The target is the GST C-terminal domain of glutathione S-transferase sirG from Leptosphaeria maculans.

Target sequence: DLWERTQVNNWLTLHTAALGATGKYWLYFSAIHPEKIPAVIEKLANNIKVQYDILERRLSEKGQKYIALPDRPTIADVANLPFVTEELALKAGLRLGDWPNLQAWSEKMLARPSVQKALSQKFRPS

Starting binder sequence: DDDDDDKKEFKEFMERSLFFMIYFIIDEIDDDDDDDDDDDGDELFEKLMDAFNTGGDAEKILQKIAKKYPQLKLAVPEIISLIKMINNI

A model of the two together, with the target as the first chain:
Amino acid sequence: DLWERTQVNNWLTLHTAALGATGKYWLYFSAIHPEKIPAVIEKLANNIKVQYDILERRLSEKGQKYIALPDRPTIADVANLPFVTEELALKAGLRLGDWPNLQAWSEKMLARPSVQKALSQKFRPS
Amino acid sequence: DDDDDDKKEFKEFMERSLFFMIYFIIDEIDDDDDDDDDDDGDELFEKLMDAFNTGGDAEKILQKIAKKYPQLKLAVPEIISLIKMINNI
């Protein structure tokens, strides 16, 4: 369906430019960069908060159960999911409960069998 | 030592993030056209996981996926970016 493909491409592209980019840089400066730079880490955490506001507004729309499409998840949902978990939010100084529709979405996504299978895997760099 | 633990924890988090995307991609492939192709989603996933576990070229496998499933073309560069970031840890 052309409409569905357009929605998925739009929301995946938005993620690439927004939460995905901000989240990766937040992780880099929080855990990987050899020097902690508190002002940068705080700014990136605030940008994550802004992206949570955007996703909350999307998921608050009538009948909008998922990010790109109303009734089923797509790759756009999954791309956002790693950056919208209680574990990451807490490390960024945020509480996912402050965004109730986003929190519910995240819990629903994490309960999916494919996501649970991924959670049971460990990357083994031997 | 505490810095090394933080790096390991975030590396594992990023690896889980990578696996979320990979498992969903494979699930989407299985739902759409399981019988049309030589490789099914489970087989592609196993090849990808073997590459990660043995130090093989996971990026090469992801590029094959992007060519075969054009709807995933935008997601694959994000996955490759994550792999490069993880490997830089």

All structures and binding effects described here are computed, and would need experiments to confirm them.

## Design 1: Phe52→Leu

Phe52, in the binder's second helix, rests against target Phe123. With leucine in its place, predicted affinity is essentially unchanged, and the starting design remains the baseline. Leu52 reaches the same phenylalanine, suggesting that this contact does not require an aromatic ring.

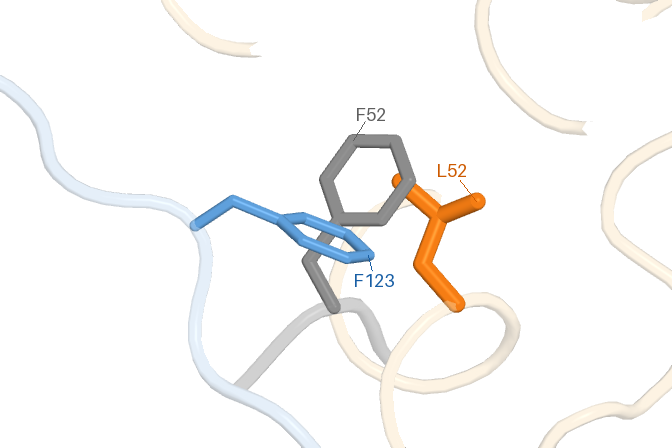
Phe52→Leu beside target Phe123, with the old side chain gray, the new one orange and target residues blue. Only one of the repeated predictions is pictured each time, with dashes for its possible hydrogen bonds; the text follows the consensus of the predictions, so the two can differ.

## Design 2: Met85→Gln

Met85, in the binder's fourth helix, lies against target Lys24 and Tyr28. Glutamine here makes predicted binding much stronger, and this design becomes the baseline. Gln85 only grazes Lys24, but the binder shifts, bringing its Asp6 against target Ile32 and its Glu12 against target Phe123. The gain may come from this new seating, which outweighs placing binder Lys11 near the similarly charged target Arg124.

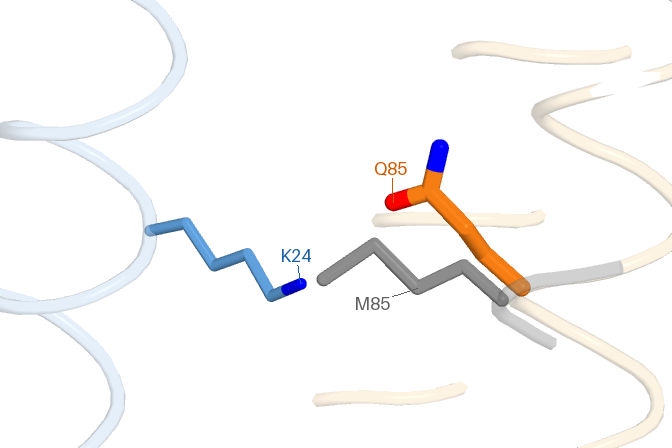
Met85→Gln near target Lys24, with the old binder superimposed on the new pose.

## Design 3: Met49→Leu

Met49, in the binder's second helix, has no persistent contact with the target. The leucine variant scores far below the baseline and is dropped. Leu49 makes no lasting contact either, while binder Glu15 loses its hydrogen bond to the backbone of target Arg124. The effect is probably indirect, perhaps through altered packing between the binder's helices.

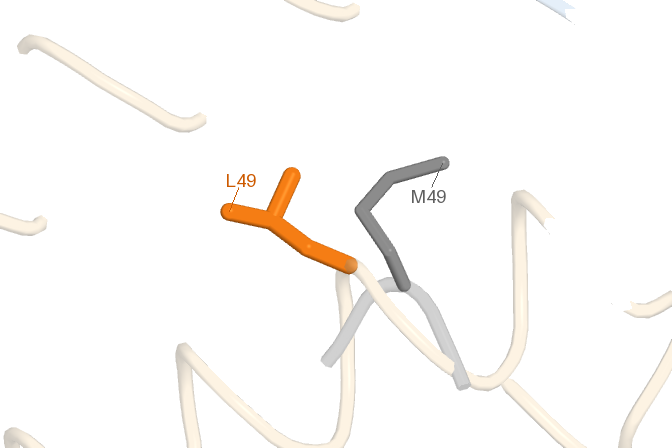
Met49→Leu, with no target residue close enough to be drawn.

## Design 4: Arg16→Val/Glu78→Arg

Arg16, in the binder's first helix, contacts target Leu119 and Phe123, while Glu78, in the fourth, meets target Leu12. The predicted effect is strongly negative, so the baseline stands. Arg78 keeps Leu12 and adds a hydrogen bond to target His15, but Val16 scarcely reaches Leu119, and binder Glu15 and Phe52 lose their hydrogen bonds to target Arg124. The shortened side chain at 16 is a plausible cause, although neither mutation is isolated.

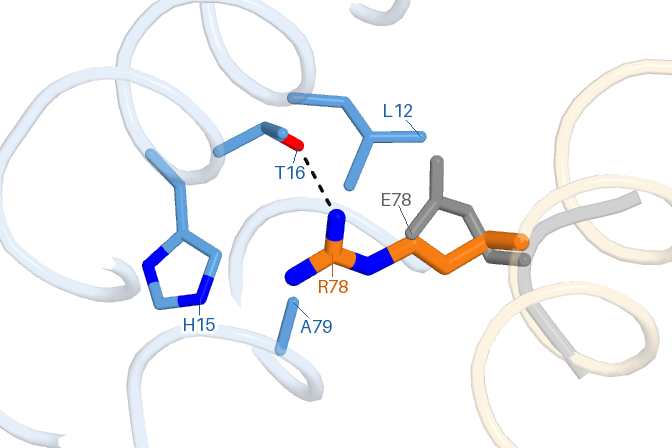
Glu78→Arg among target Leu12, His15, Thr16 and Ala79.

## Design 5: Glu12→Lys/Phe19→Thr

In the binder's first helix, Glu12 touches target Phe123, and Phe19 spans target Ala118, Gln121, Lys122 and Phe123. The modelled interface deteriorates sharply, and the pair is discarded. Lys12 loses contact and Thr19 retains only Ala118. Other binder residues move against Phe123 without making up the loss. Threonine probably covers too little surface, though adding positive charge near this basic stretch of the target may also contribute.

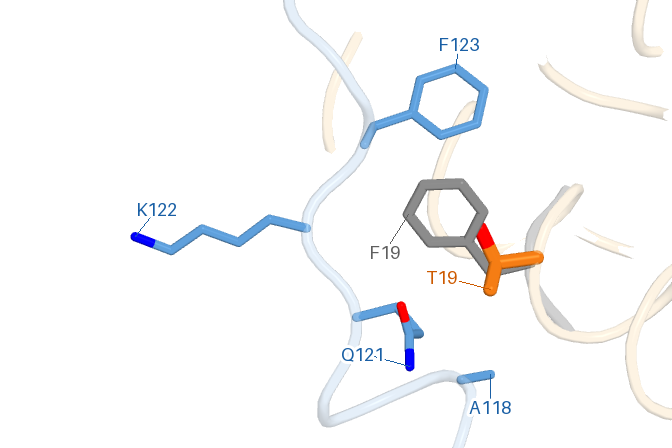
Phe19→Thr with target Ala118, Gln121, Lys122 and Phe123.

## Design 6: Phe45→Thr

Phe45, in the binder's second helix, leans on target Gln121. Predicted affinity is higher with threonine, giving a new baseline. Thr45 has no sustained target contact, and binder Lys11 no longer sits close to target Arg124. Less charge repulsion could help, but that pairing also disappears in Designs 3 to 5, so the contacts do not fully explain the gain.

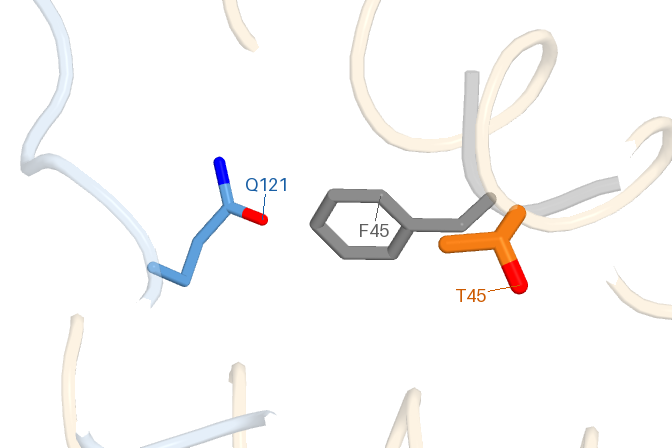
Phe45→Thr beside target Gln121.

## Design 7: Arg16→Ser/Phe52→Tyr

Binder Arg16 contacts target Leu119 and Phe123. Binder Phe52 now lies along target Arg124 and hydrogen-bonds to it through its own backbone. Predicted binding is much weaker, and neither mutation is kept. Ser16 only brushes Phe123, and Tyr52 stays against Arg124 without the hydrogen bond. As in Design 4, a short residue at 16 may leave this surface uncovered, but tyrosine could share responsibility.

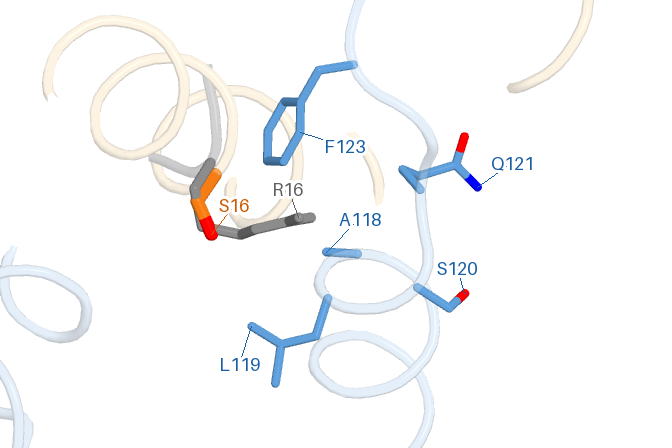
Arg16→Ser near target Ala118, Leu119, Ser120, Gln121 and Phe123.

## Design 8: Asp6→Tyr/Phe52→Trp

Asp6, early in the binder's first helix, touches target Ile32, and Phe52 contacts and hydrogen-bonds to target Arg124. The design scores about level with the baseline, which is retained. Tyr6 adds target Ala31, while Trp52 remains against Arg124 but loses the backbone hydrogen bond. Either the larger rings contribute little or their effects cancel.

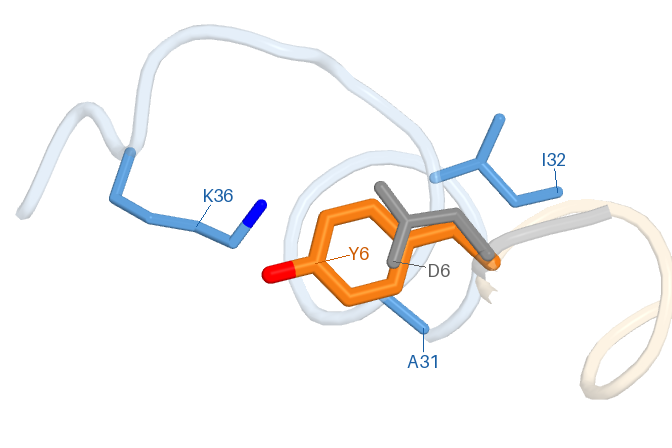
Asp6→Tyr near target Ala31, Ile32 and Lys36.

## Design 9: Asp6→Arg/Phe13→Tyr

Binder Asp6 meets target Ile32, and Phe13, also in the first helix, sits among target Leu27, Pro82, Phe83 and Leu88. Predicted affinity is far lower, and the pair is set aside. Arg6 hydrogen-bonds to the backbone of target Ala31 and Ile32. Tyr13 bonds to target Glu87 and Lys91 but keeps only Leu27 of its nonpolar neighbours. Its hydroxyl may draw the ring out of a hydrophobic pocket, though a cost from Arg6 cannot be excluded.

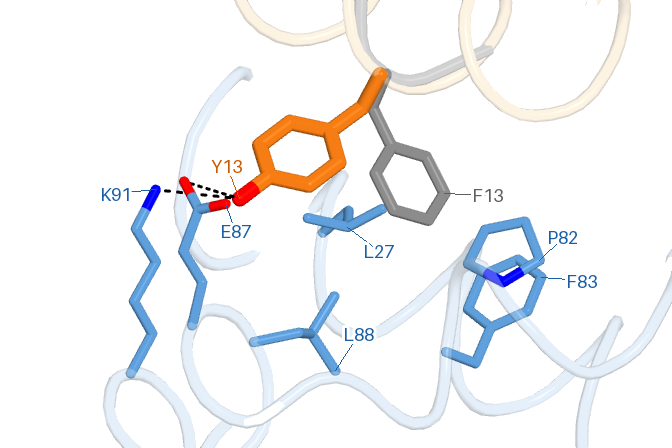
Phe13→Tyr with target Leu27, Pro82, Phe83, Glu87, Leu88 and Lys91.

## Design 10: Met49→Gln

In the current baseline, binder Met49 rests against target Gln121. Glutamine has a large negative predicted effect and is not adopted. Gln49 loses that contact, binder Glu12 and Arg16 leave target Phe123, and the bond from binder Glu15 to the target Arg124 backbone breaks. Since branched leucine also fares poorly, methionine's combination of flexibility and nonpolar character may help hold this region in place.

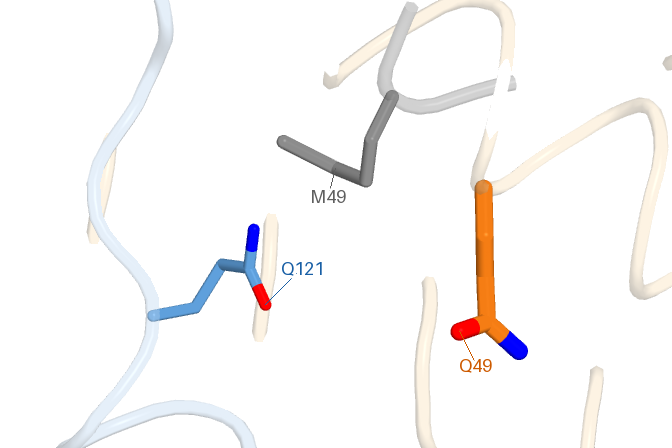
Met49→Gln beside target Gln121.

## Design 11: Asn53→Phe

Asn53, in the binder's second helix, makes glancing contact with target Arg124 and Pro125. Phenylalanine leaves predicted binding about the same, and the baseline is unchanged. The ring lies against target Phe123, Arg124 and Pro125, while binder Phe19 loses target Lys122. Extra nonpolar contact with this loop appears to bring no net benefit.

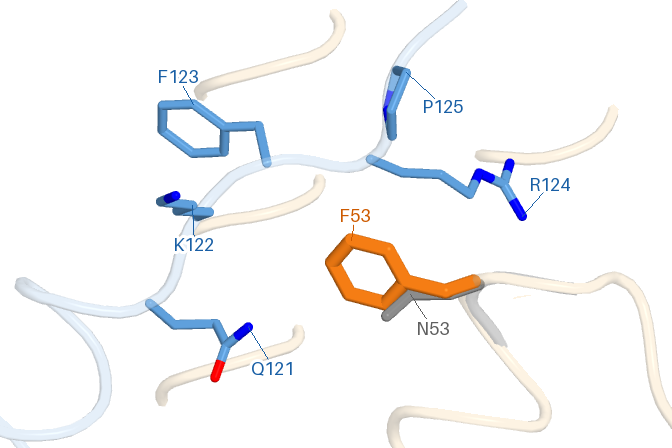
Asn53→Phe along target Gln121, Lys122, Phe123, Arg124 and Pro125.

## Design 12: Glu9→Asp/Phe52→Trp

Glu9, in the binder's first helix, forms a salt bridge with target Lys91, and Phe52 engages target Arg124. The predicted effect is neutral, so neither mutation is carried forward. The shorter Asp9 loses the bridge, while Trp52 keeps both the contact and the backbone hydrogen bond. The salt bridge seems dispensable, unless tryptophan offsets its loss.

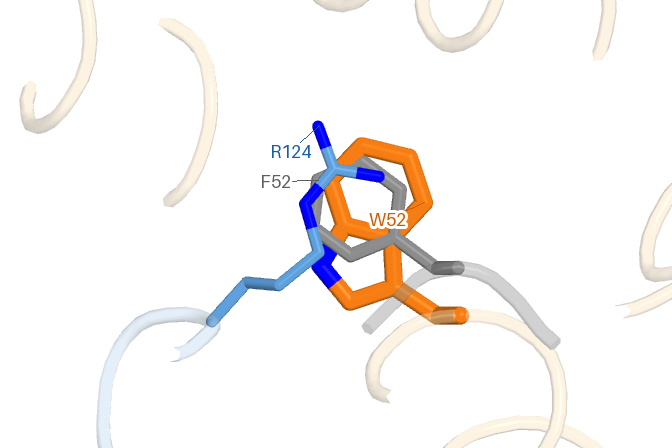
Phe52→Trp beside target Arg124.

## Design 13: Glu15→Gln/Phe52→Ile

Binder Glu15 touches target Phe123 and hydrogen-bonds to the backbone of target Arg124, the residue that Phe52 also engages. This design scores below the baseline and is dropped. Gln15 preserves its interactions, but Ile52 loses the target, and binder Asn87 no longer bonds to Arg124. Leucine was tolerated in the earlier pose, so isoleucine's shape may suit this site poorly. Removing a negative charge near Arg124 could also matter.

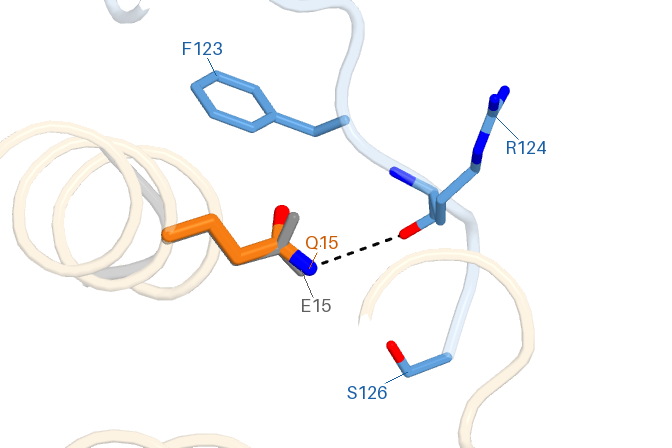
Glu15→Gln near target Phe123, Arg124 and Ser126.

## Design 14: Arg16→Lys/Phe20→Ile

Binder Arg16 contacts target Leu119 and Phe123, and Phe20, one helical turn along, nestles among target Leu81, Pro82, Val115, Ala118 and Leu119. The modelled interface deteriorates markedly, leaving the baseline in place. Lys16 keeps arginine's partners, whereas Ile20 trades Leu81 and Pro82 for target Val78, and binder Phe24 loses target Ile75. Isoleucine may underfill the pocket, although the two mutations cannot be separated.

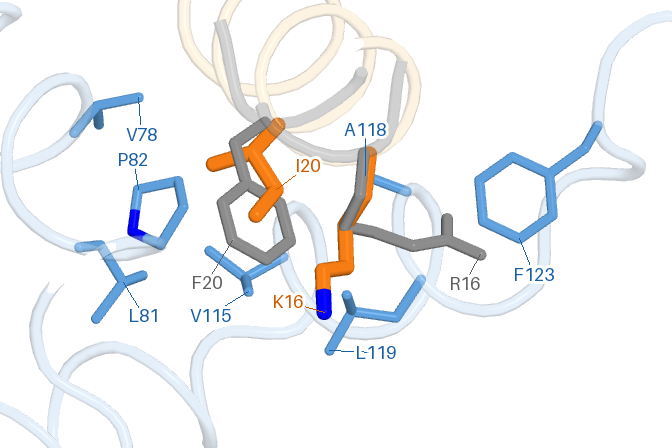
Arg16→Lys/Phe20→Ile with target Val78, Leu81, Pro82, Val115, Ala118, Leu119 and Phe123.

## Design 15: Asp6→Gly/Asn53→Tyr

Binder Asp6 touches target Ile32, and Asn53 skims target Arg124 and Pro125. Predicted binding is stronger, and the design becomes the baseline. Gly6 makes only faint contact with target Ala31 and Ile32. Tyr53 lies against Arg124 and hydrogen-bonds to target Gln121 and the Lys122 backbone, while binder Lys11 gains a bond to the Arg124 backbone. Because phenylalanine at 53 was neutral, the hydroxyl is a plausible contributor, but glycine's share is unknown.

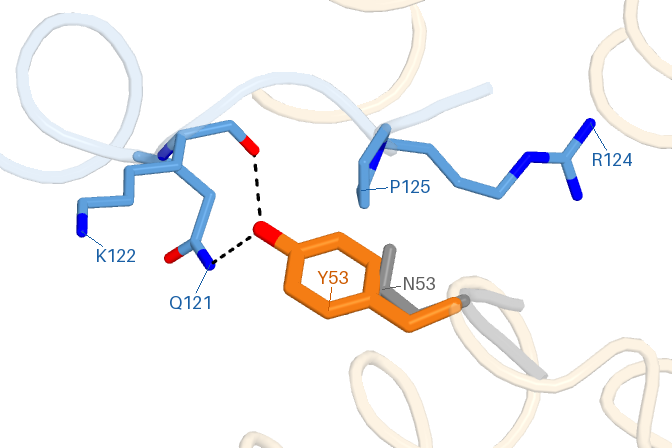
Asn53→Tyr with target Gln121, Lys122, Arg124 and Pro125.

## Design 16: Arg16→Lys/Phe20→Ile

Binder Arg16 now hydrogen-bonds to the backbone of target Ala118 and Leu119 as well as touching Phe123, and Phe20 occupies the same pocket as before. On this baseline, the pair lowers predicted affinity and is not kept. Lys16 loses the hydrogen bonds and just reaches Leu119, while Ile20 again gives up target Leu81 and Pro82. The repeated loss suggests that similar charge and hydrophobicity are not enough to replace these two side chains together.

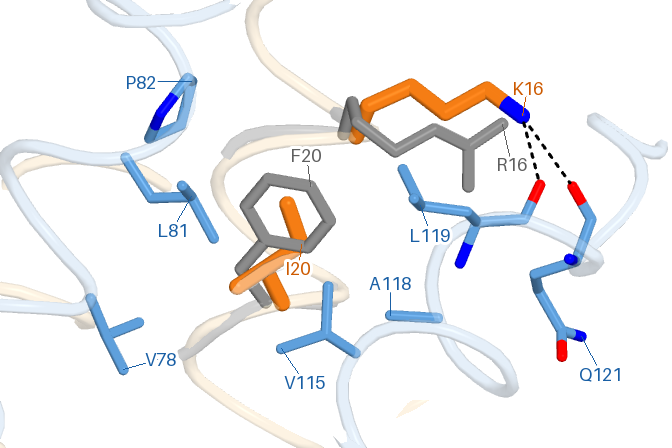
Arg16→Lys/Phe20→Ile with target Val78, Leu81, Pro82, Val115, Ala118, Leu119 and Gln121.

## What the predictions favor

The best design overall is Design 15, which carries Asp6→Gly/Phe45→Thr/Asn53→Tyr/Met85→Gln. It scores far above the start, and its interface is predicted with confidence.

Final binder sequence: DDDDDGKKEFKEFMERSLFFMIYFIIDEIDDDDDDDDDDDGDELTEKLMDAFYTGGDAEKILQKIAKKYPQLKLAVPEIISLIKQINNI

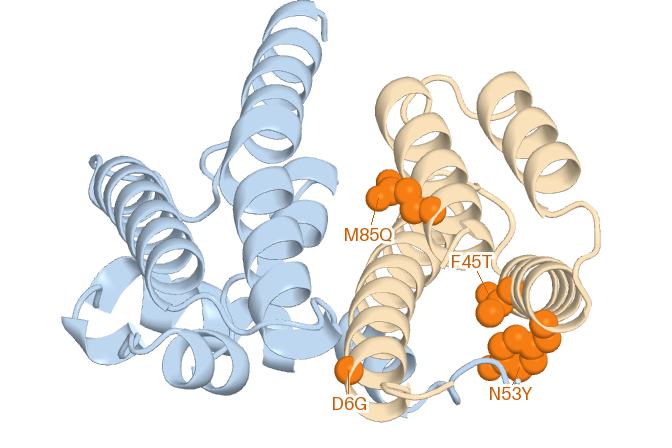
The final complex, with the target pale blue, the binder pale orange and side chains that differ from the start as orange spheres.

The predictions favor a first helix that presents large nonpolar side chains. Binder Phe13 sits among target Leu27, Pro82, Phe83 and Leu88, Phe20 fills the pocket around Leu81 and Val115, and Phe19 covers Ala118 and Gln121 to Phe123. Arginine is preferred at 16, where it can both lie along the target and bond to its backbone. The evidence for these positions comes from paired mutations. Binder Met21, Tyr23 and Phe24 extend this face but remain untested.

The target loop from Gln121 to Arg124 appears to suit hydrogen-bonding partners, including binder Glu15 and Tyr53, with phenylalanine or tryptophan at 52. Single mutations support methionine at 49, threonine over phenylalanine at 45, and glutamine over methionine at 85, where it bonds to target Lys24 in the final model.

The predictions argue against shortening binder residues 16, 19 or 20, adding a hydroxyl at 13, or replacing Met49, even conservatively. They also give little reason to add bulk at 6 or 52, or to seek new hydrogen bonds at the expense of hydrophobic packing.